Side-chain replacements in a minibinder for a Streptomyces prevent-host-death protein

The target is the prevent-host-death protein from Streptomyces, or possibly one domain of it: MPISLRAAALRTALERAADEPARLLATPHGIRVYVTAPTDPAAWGRTIAALNSADGWGSTDSSGRTEVWAQIDDEVNP

The starting binder is: NNAWDEFLSKEEIEREMRANMRLMRMFEEMMEEAEEEIRRRREEEEEEEEEEEIEELRAILAELLEMLYFAKRNYARLLRALRRQ

Modelled complex:
Amino acid sequence: MPISLRAAALRTALERAADEPARLLATPHGIRVYVTAPTDPAAWGRTIAALNSADGWGSTDSSGRTEVWAQIDDEVNP
Amino acid sequence: NNAWDEFLSKEEIEREMRANMRLMRMFEEMMEEAEEEIRRRREEEEEEEEEEEIEELRAILAELLEMLYFAKRNYARLLRALRRQ
């Protein structure tokens, strides 16, 4: 699946920050990148920087495991 | 972004709120641990190198506070979305 340079950069930043592979999910409005929520403060400093570069972010519960996600919206052509 | 939240089901919103509350608790606990570590370093060791380590801990506290702020704002957004259900 082709993804934008922005989404690829976001995936790389989150994988580095969380020190784990990210999950990608295609949505009707763009791409979400999920990582397991880090448990140490230094990782969170890096993670928030990556999350702030996205169009939106949130959290979800996956069977008791906390995840954070960031979303890159698709470009809308006129 | 915010338009995406308008399409979440009640169950999805509640799931995200639970995760958000866990994050807020985790950030608060990490902040308490960092503050305790700063106090411990100032009381037990008076070496010049401790000041650099304390400043690193203070930078981490600033990041945690920012994350807690965003988590609180996100929780409020989710609560408003739930009330619209």

Every structure and outcome here reflects a computer prediction of the interface, and none comes from a laboratory measurement.

What happens when the starting design, our first reference, receives N20→G and I60→R? Binder N20 makes a backbone hydrogen bond with target S59, and binder I60 rests against target P41. The pair is predicted to be neutral, so the reference stays. G20 only grazes S59, while R60 still meets P41, perhaps because the hydrocarbon stem of arginine can stand in for isoleucine.

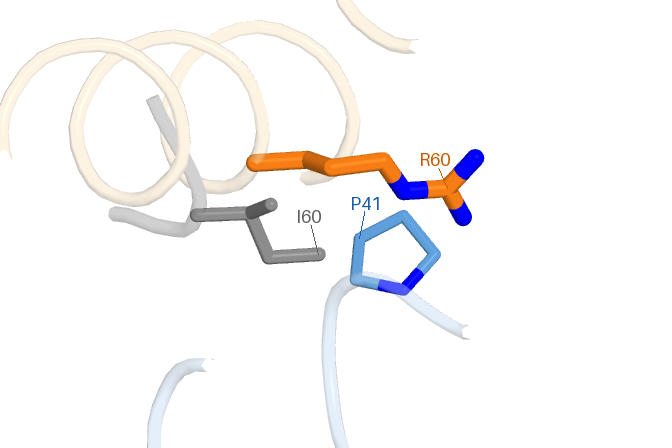
I60→R beside target P41, with the old side chain gray, the new one orange and target residues blue. Throughout, dashed lines are the polar contacts of just the one model drawn; only those that persist from model to model count as bonds in the text.

How does the binder fare with R15→K and L23→D? R15 lies against target D61, and L23 against target W44 and T66. This design scores far below the reference, and no reliable binding arrangement emerges. Putting a carboxylate against tryptophan in place of leucine is a plausible cause, although the lysine may contribute.

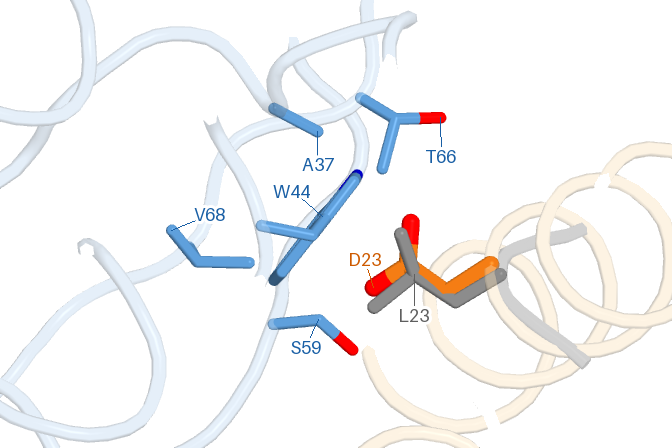
L23→D, laid onto the earlier design's pose, with target A37, W44, S59, T66 and V68.

What do N20→S and R22→K do together? N20 has its backbone bond with target S59, and R22 forms a salt bridge with target D61. The prediction is essentially unchanged, and the reference stands. S20 hardly reaches S59, but lysine keeps the positive charge and the bridge. Both substitutes for N20 suggest that its bond is dispensable.

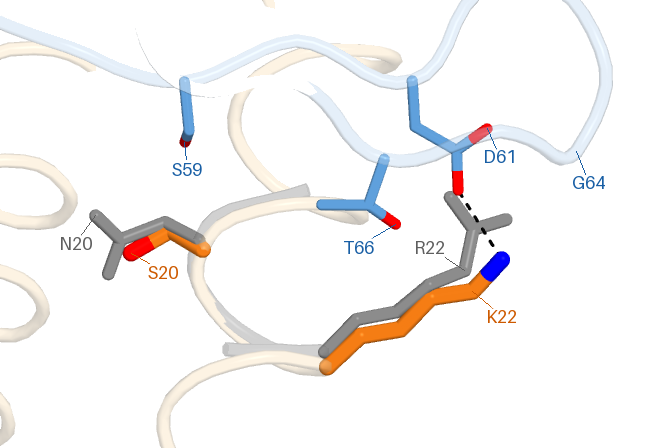
R22→K and N20→S with target S59, D61, G64 and T66.

What about R22→Y, which puts an aromatic ring in place of the arginine paired with target D61? The replacement is predicted to be strongly beneficial, and this design becomes the reference. Y22 settles against target T66. Elsewhere, binder W4 gains contact with target D55, G56 and Q71, while binder I60 draws away from target P41. Covering threonine with a broad ring may be worth more than an exposed salt bridge, and the distant changes suggest that the whole binder sits a little differently.

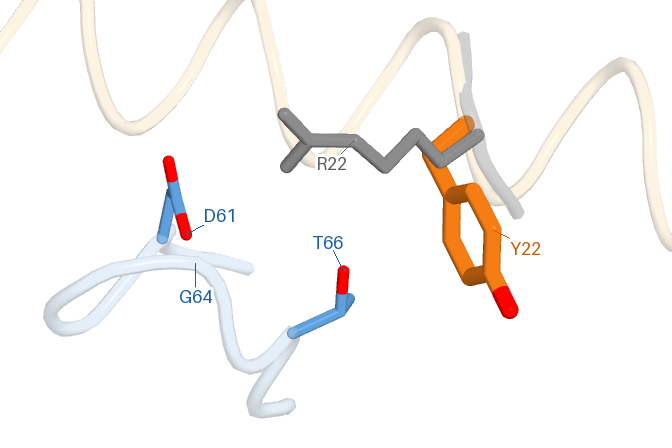
R22→Y with target D61, G64 and T66.

Where does E16→N lead? In the reference, binder E16 forms a salt bridge with target R32 and touches target S59 and T60. The design is expected to be a weaker binder. N16 retains only T60, and binder W4 loses target D55, G56 and Q71. Removing a negative charge near R32 may be responsible.

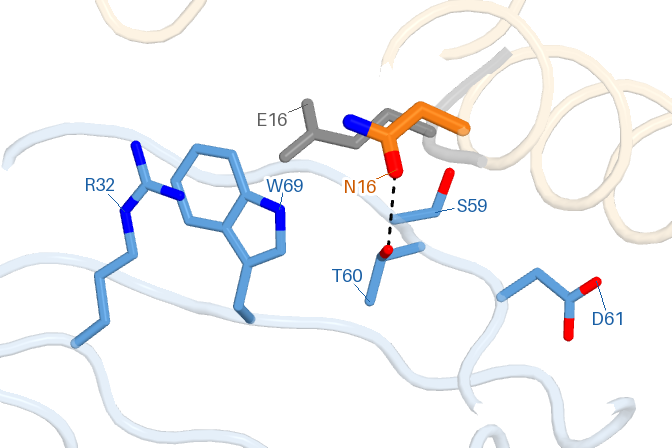
E16→N with target R32, S59, T60, D61 and W69.

How does E16→T combine with F7→E? E16 has the contacts just described, and F7, in a binder loop, leans on target P28 and H29. The combination is predicted to be strongly deleterious, leaving the binder's placement uncertain. It removes both the acid near target R32 and a ring beside a target loop, and either loss could matter.

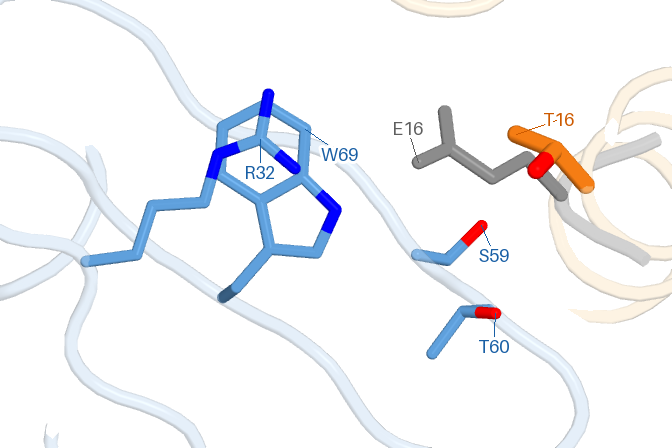
E16→T with target R32, S59, T60 and W69.

What follows from F27→L and N74→V? Binder F27 touches target W44, and N74, on the binder's third helix, hydrogen-bonds to the backbone of target W57. The design falls far below the reference, with no dependable docked structure. Leucine offers less surface than phenylalanine, and valine's side chain cannot hydrogen-bond, but their effects cannot be separated here.

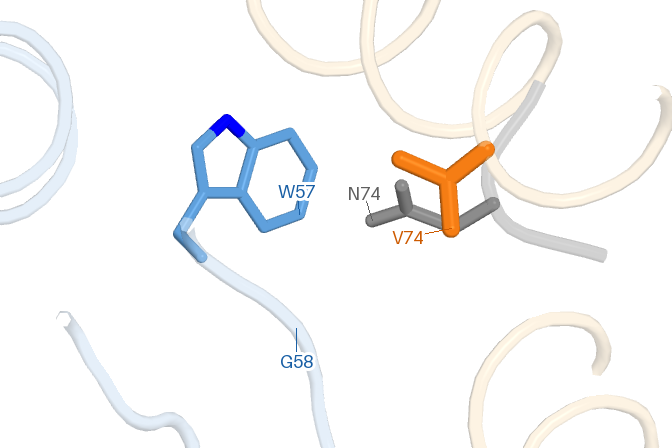
N74→V with target W57 and G58.

What is the effect of M26→Q, at a second-helix position that contacts target W44? A much weaker binder is expected. Q26 makes no lasting contact with the target, binder M30 loses target T39, and binder W4 loses target D55. The two side chains are similar in length, so the likely problem is polarity: an amide suits the tryptophan surface less well than methionine's nonpolar tip.

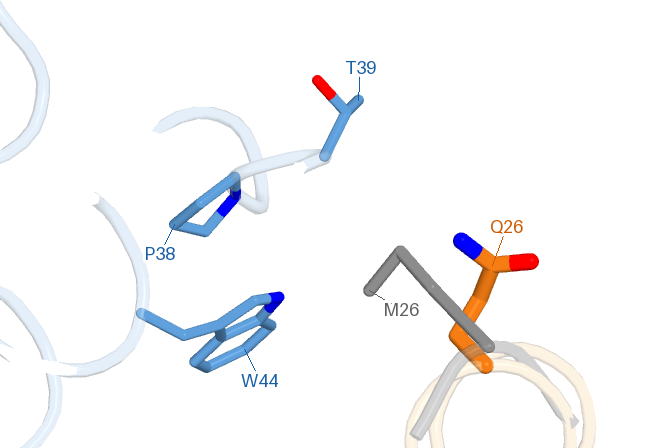
M26→Q with target P38, T39 and W44.

How do W4→R and M21→I compare with the reference? Binder W4 spreads across target H29, D55, G56, W69, Q71 and D73, hydrogen-bonding to D73, whereas M21 has no persistent partner on the target. The design scores below it. I21 likewise stays out of contact, R4 keeps only H29 and comes close to the positive target R32, and binder F7 loses target P28. Lost aromatic coverage and charge repulsion are likely causes, though an indirect effect of I21 is possible.

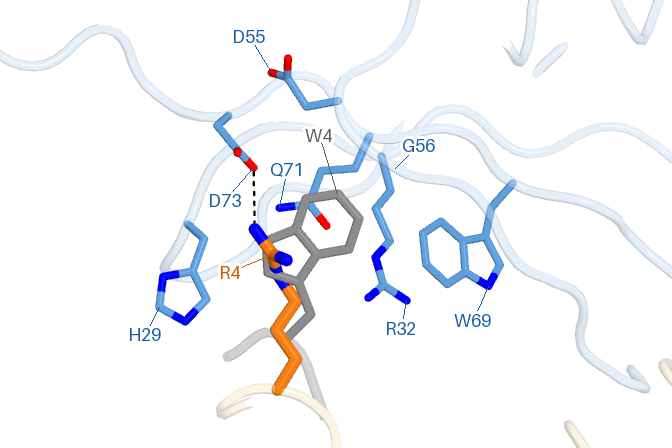
W4→R with target H29, R32, D55, G56, W69, Q71 and D73.

What does N74→Q do, lengthening the amide that bonds to the backbone of target W57? It is predicted to be deleterious. Q74 makes the same bond, yet binder W4 loses target D55, G56 and Q71. The local contact does not explain the result; possibly the extra methylene shifts the binder.

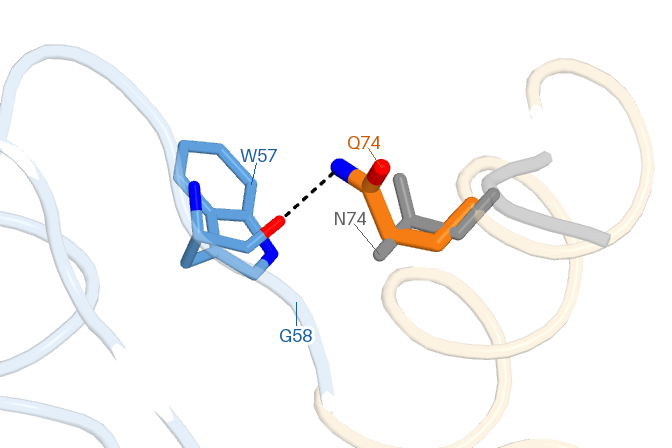
N74→Q with target W57 and G58.

What comes of E16→D with R77→L? E16 bridges to target R32 and touches target S59 and T60, while R77 just brushes target W57. This design is expected to bind more weakly than the reference. D16 touches and hydrogen-bonds to T60 but lacks the bridge, L77 has no stable contact, and binder W4 again loses target D55, G56 and Q71. Either replacement could be responsible.

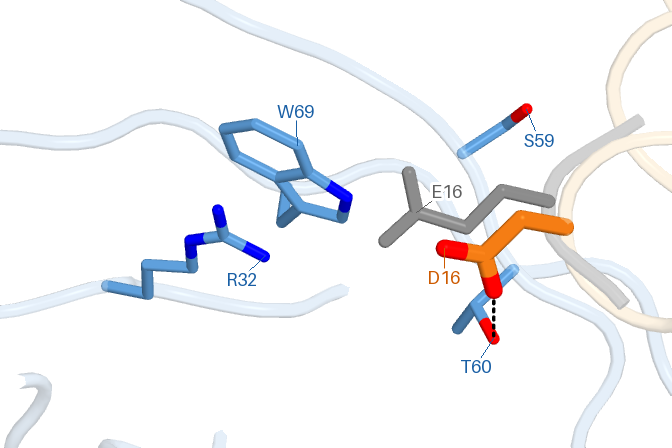
E16→D with target R32, S59, T60 and W69.

How does M67→K turn out, given that this third-helix methionine lies against target W44, I48 and W57? It scores far below the reference. K67 keeps I48 and W57, reaches target L51 and hydrogen-bonds to target N52, but leaves W44. Binder W4 also loses target D55 and G56, and binder L23 loses target T66. In this setting, the new bond apparently cannot make up for giving up nonpolar contact with W44.

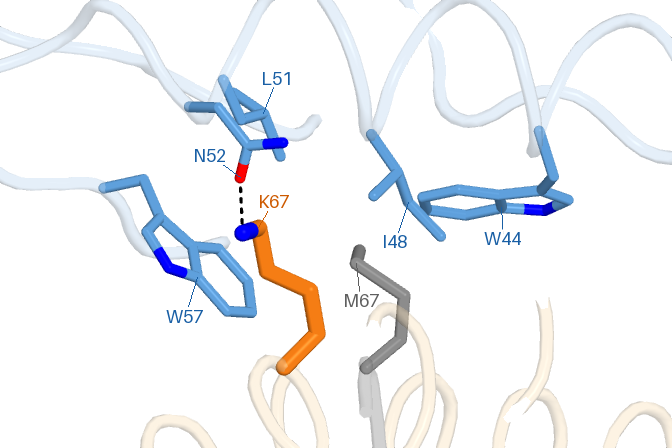
M67→K with target W44, I48, L51, N52 and W57.

What about W4→N together with N74→V? W4 covers the target patch around G56, W69 and Q71, and N74 bonds to the backbone of target W57. The predicted effect is deleterious. N4 is left with a hydrogen bond to Q71, and V74 scarcely meets W57, so both losses may contribute. The drop is milder than with F27→L and N74→V, which hints that F27 matters.

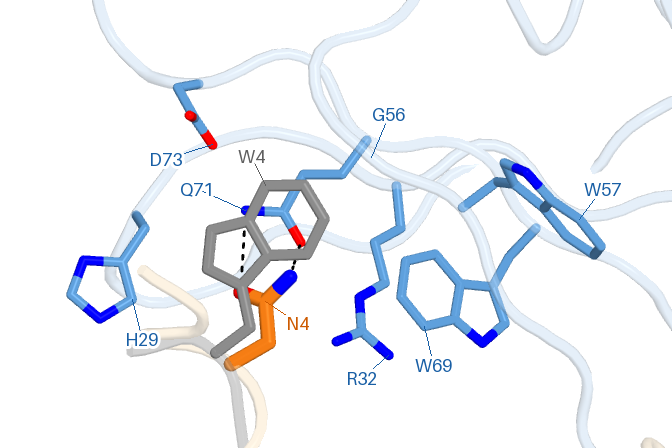
W4→N with target H29, R32, G56, W57, W69, Q71 and D73.

How does E16→D fare alongside I60→F? E16 pairs with target R32 and touches target S59 and T60, while I60 now only skims target P41. The design scores far above the reference and takes its place. D16 touches and hydrogen-bonds to T60 and makes a backbone bond with S59, and F60 rests on P41. Binder M26 gains target T39, while binder M30 loses target T39 and D40, and binder M67 loses target W44. Aromatic rings pair well with proline, and the earlier D16 design fared poorly, so F60 is a plausible contributor, but neither replacement is tested alone.

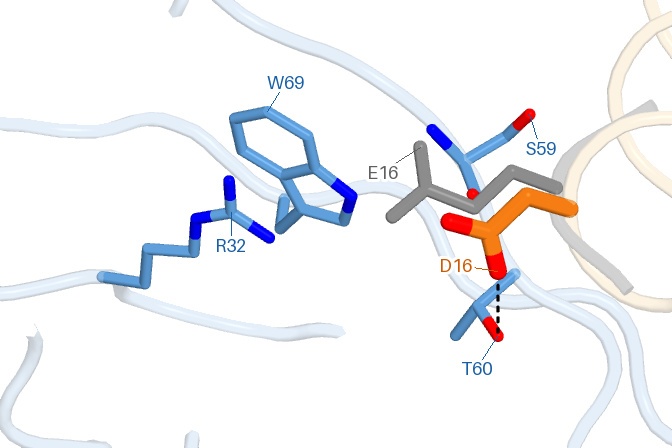
E16→D with target R32, S59, T60 and W69.

What does W4→Y do to this reference, where W4 touches target G56, W69 and Q71 and has a backbone hydrogen bond with target R32? It is predicted to be neutral and is not carried forward. Y4 preserves those interactions and adds a bond to the backbone of target D55. The patch seems to accept either of these aromatic side chains.

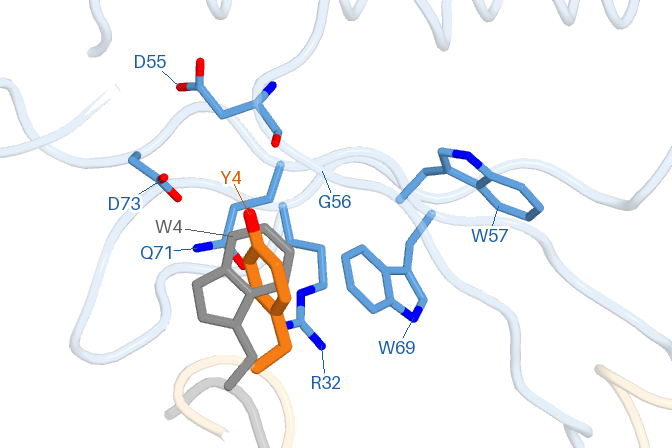
W4→Y with target R32, D55, G56, W57, W69, Q71 and D73.

What happens with A19→G and M67→K? Binder A19 sits against target S59, T60 and D61, and M67 now touches target I48 and W57. The design scores about level with the reference, which stays. G19 makes a backbone bond with S59, and K67 keeps I48 and W57 while adding target L51 and a bond to target N52. Lysine may cost less here because M67 no longer has a W44 contact to lose, though compensation by glycine is also possible.

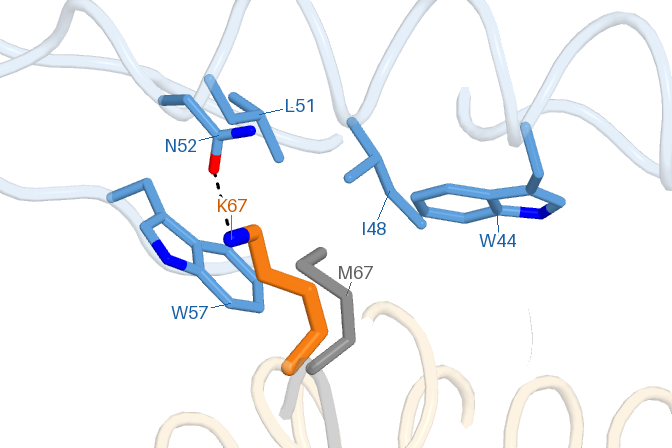
M67→K with target W44, I48, L51, N52 and W57.

Where do W4→R and M30→L leave the design? W4 has its contacts with target R32, G56, W69 and Q71, and M30 touches target P41 and W44. A weaker binder is predicted. L30 keeps both partners, but R4 finds no consistent contact. Despite small gains elsewhere, binder F7 loses target P28 and binder N74 loses its bond to target W57. The missing ring is the likelier cause, as in the other designs without an aromatic at position 4.

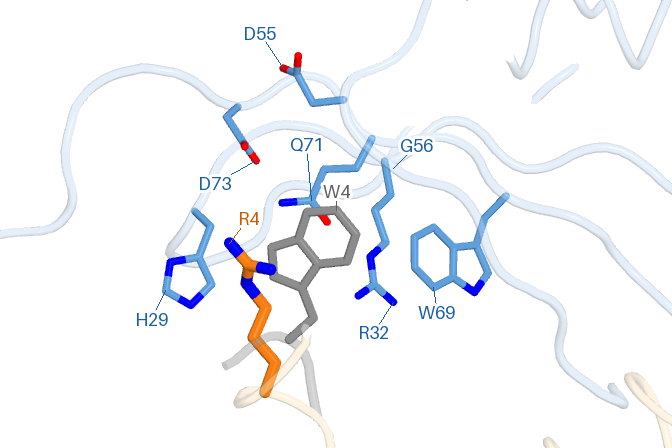
W4→R with target H29, R32, D55, G56, W69, Q71 and D73.

What results from F7→G and D16→E? F7 touches target P28, while D16 touches target T60 and bonds with it and with target S59. No real change is predicted, so the reference is kept. G7 is out of contact, and E16 touches only T60. Unless the effects cancel, F7 is dispensable here and either acid serves at position 16, which again points toward F60 as a source of the earlier gain.

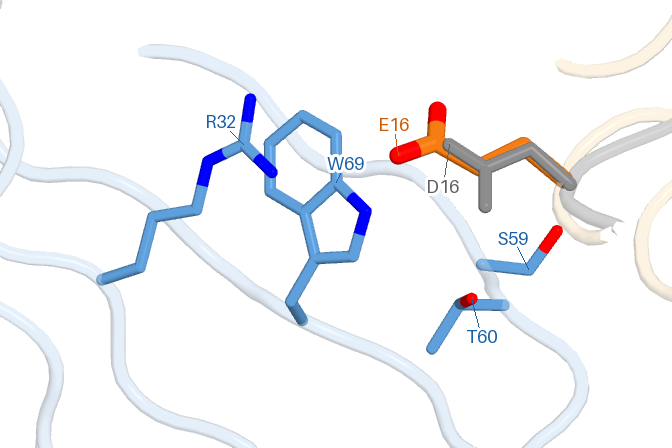
D16→E with target R32, S59, T60 and W69.

What does A19→G do alone, removing the methyl group that meets target S59, T60 and D61? It is predicted to be neutral, and the reference remains. G19 forms a backbone bond with S59, and binder R15 gains target S62. Binder R18 trades its salt bridge with D61 for a bond to that residue's backbone, while binder D16 loses its packing against T60 and binder N20 its bond with S59. These exchanges seem to balance.

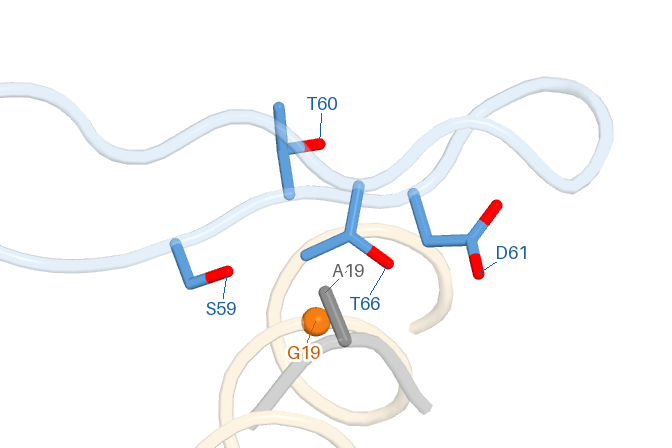
A19→G with target S59, T60, D61 and T66.

The best design overall carries R22→Y, E16→D and I60→F. It scores far above the start and has a confidently predicted interface. Its sequence is: NNAWDEFLSKEEIERDMRANMYLMRMFEEMMEEAEEEIRRRREEEEEEEEEEEIEELRAFLAELLEMLYFAKRNYARLLRALRRQ

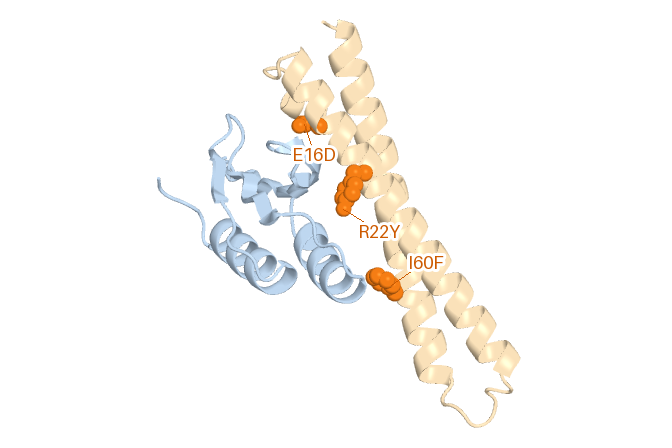
The final complex, with the target pale blue, the binder pale orange and side chains that differ from the start as orange spheres.

The predictions favor a binder that covers target W44 and nearby P41 with nonpolar side chains, supplied here by binder L23, M26, F27, M30 and F60. They also favor tyrosine at binder position 22 against target T66, and tryptophan or tyrosine at position 4 over target G56, W69 and Q71. Binder M67 and F70 cover target W57, whose backbone is best met by asparagine at position 74. Position 16, near target T60, does best with an acid, although a salt bridge to target R32 appears unnecessary. Binder positions 19 and 20 tolerate small residues.

The predictions argue against polar or charged side chains facing target W44, against losing the ring at position 4, and against lengthening N74. Lysine at position 67 is a risk that depends on the rest of the design, and an added hydrogen bond is not in itself a sign of stronger predicted binding.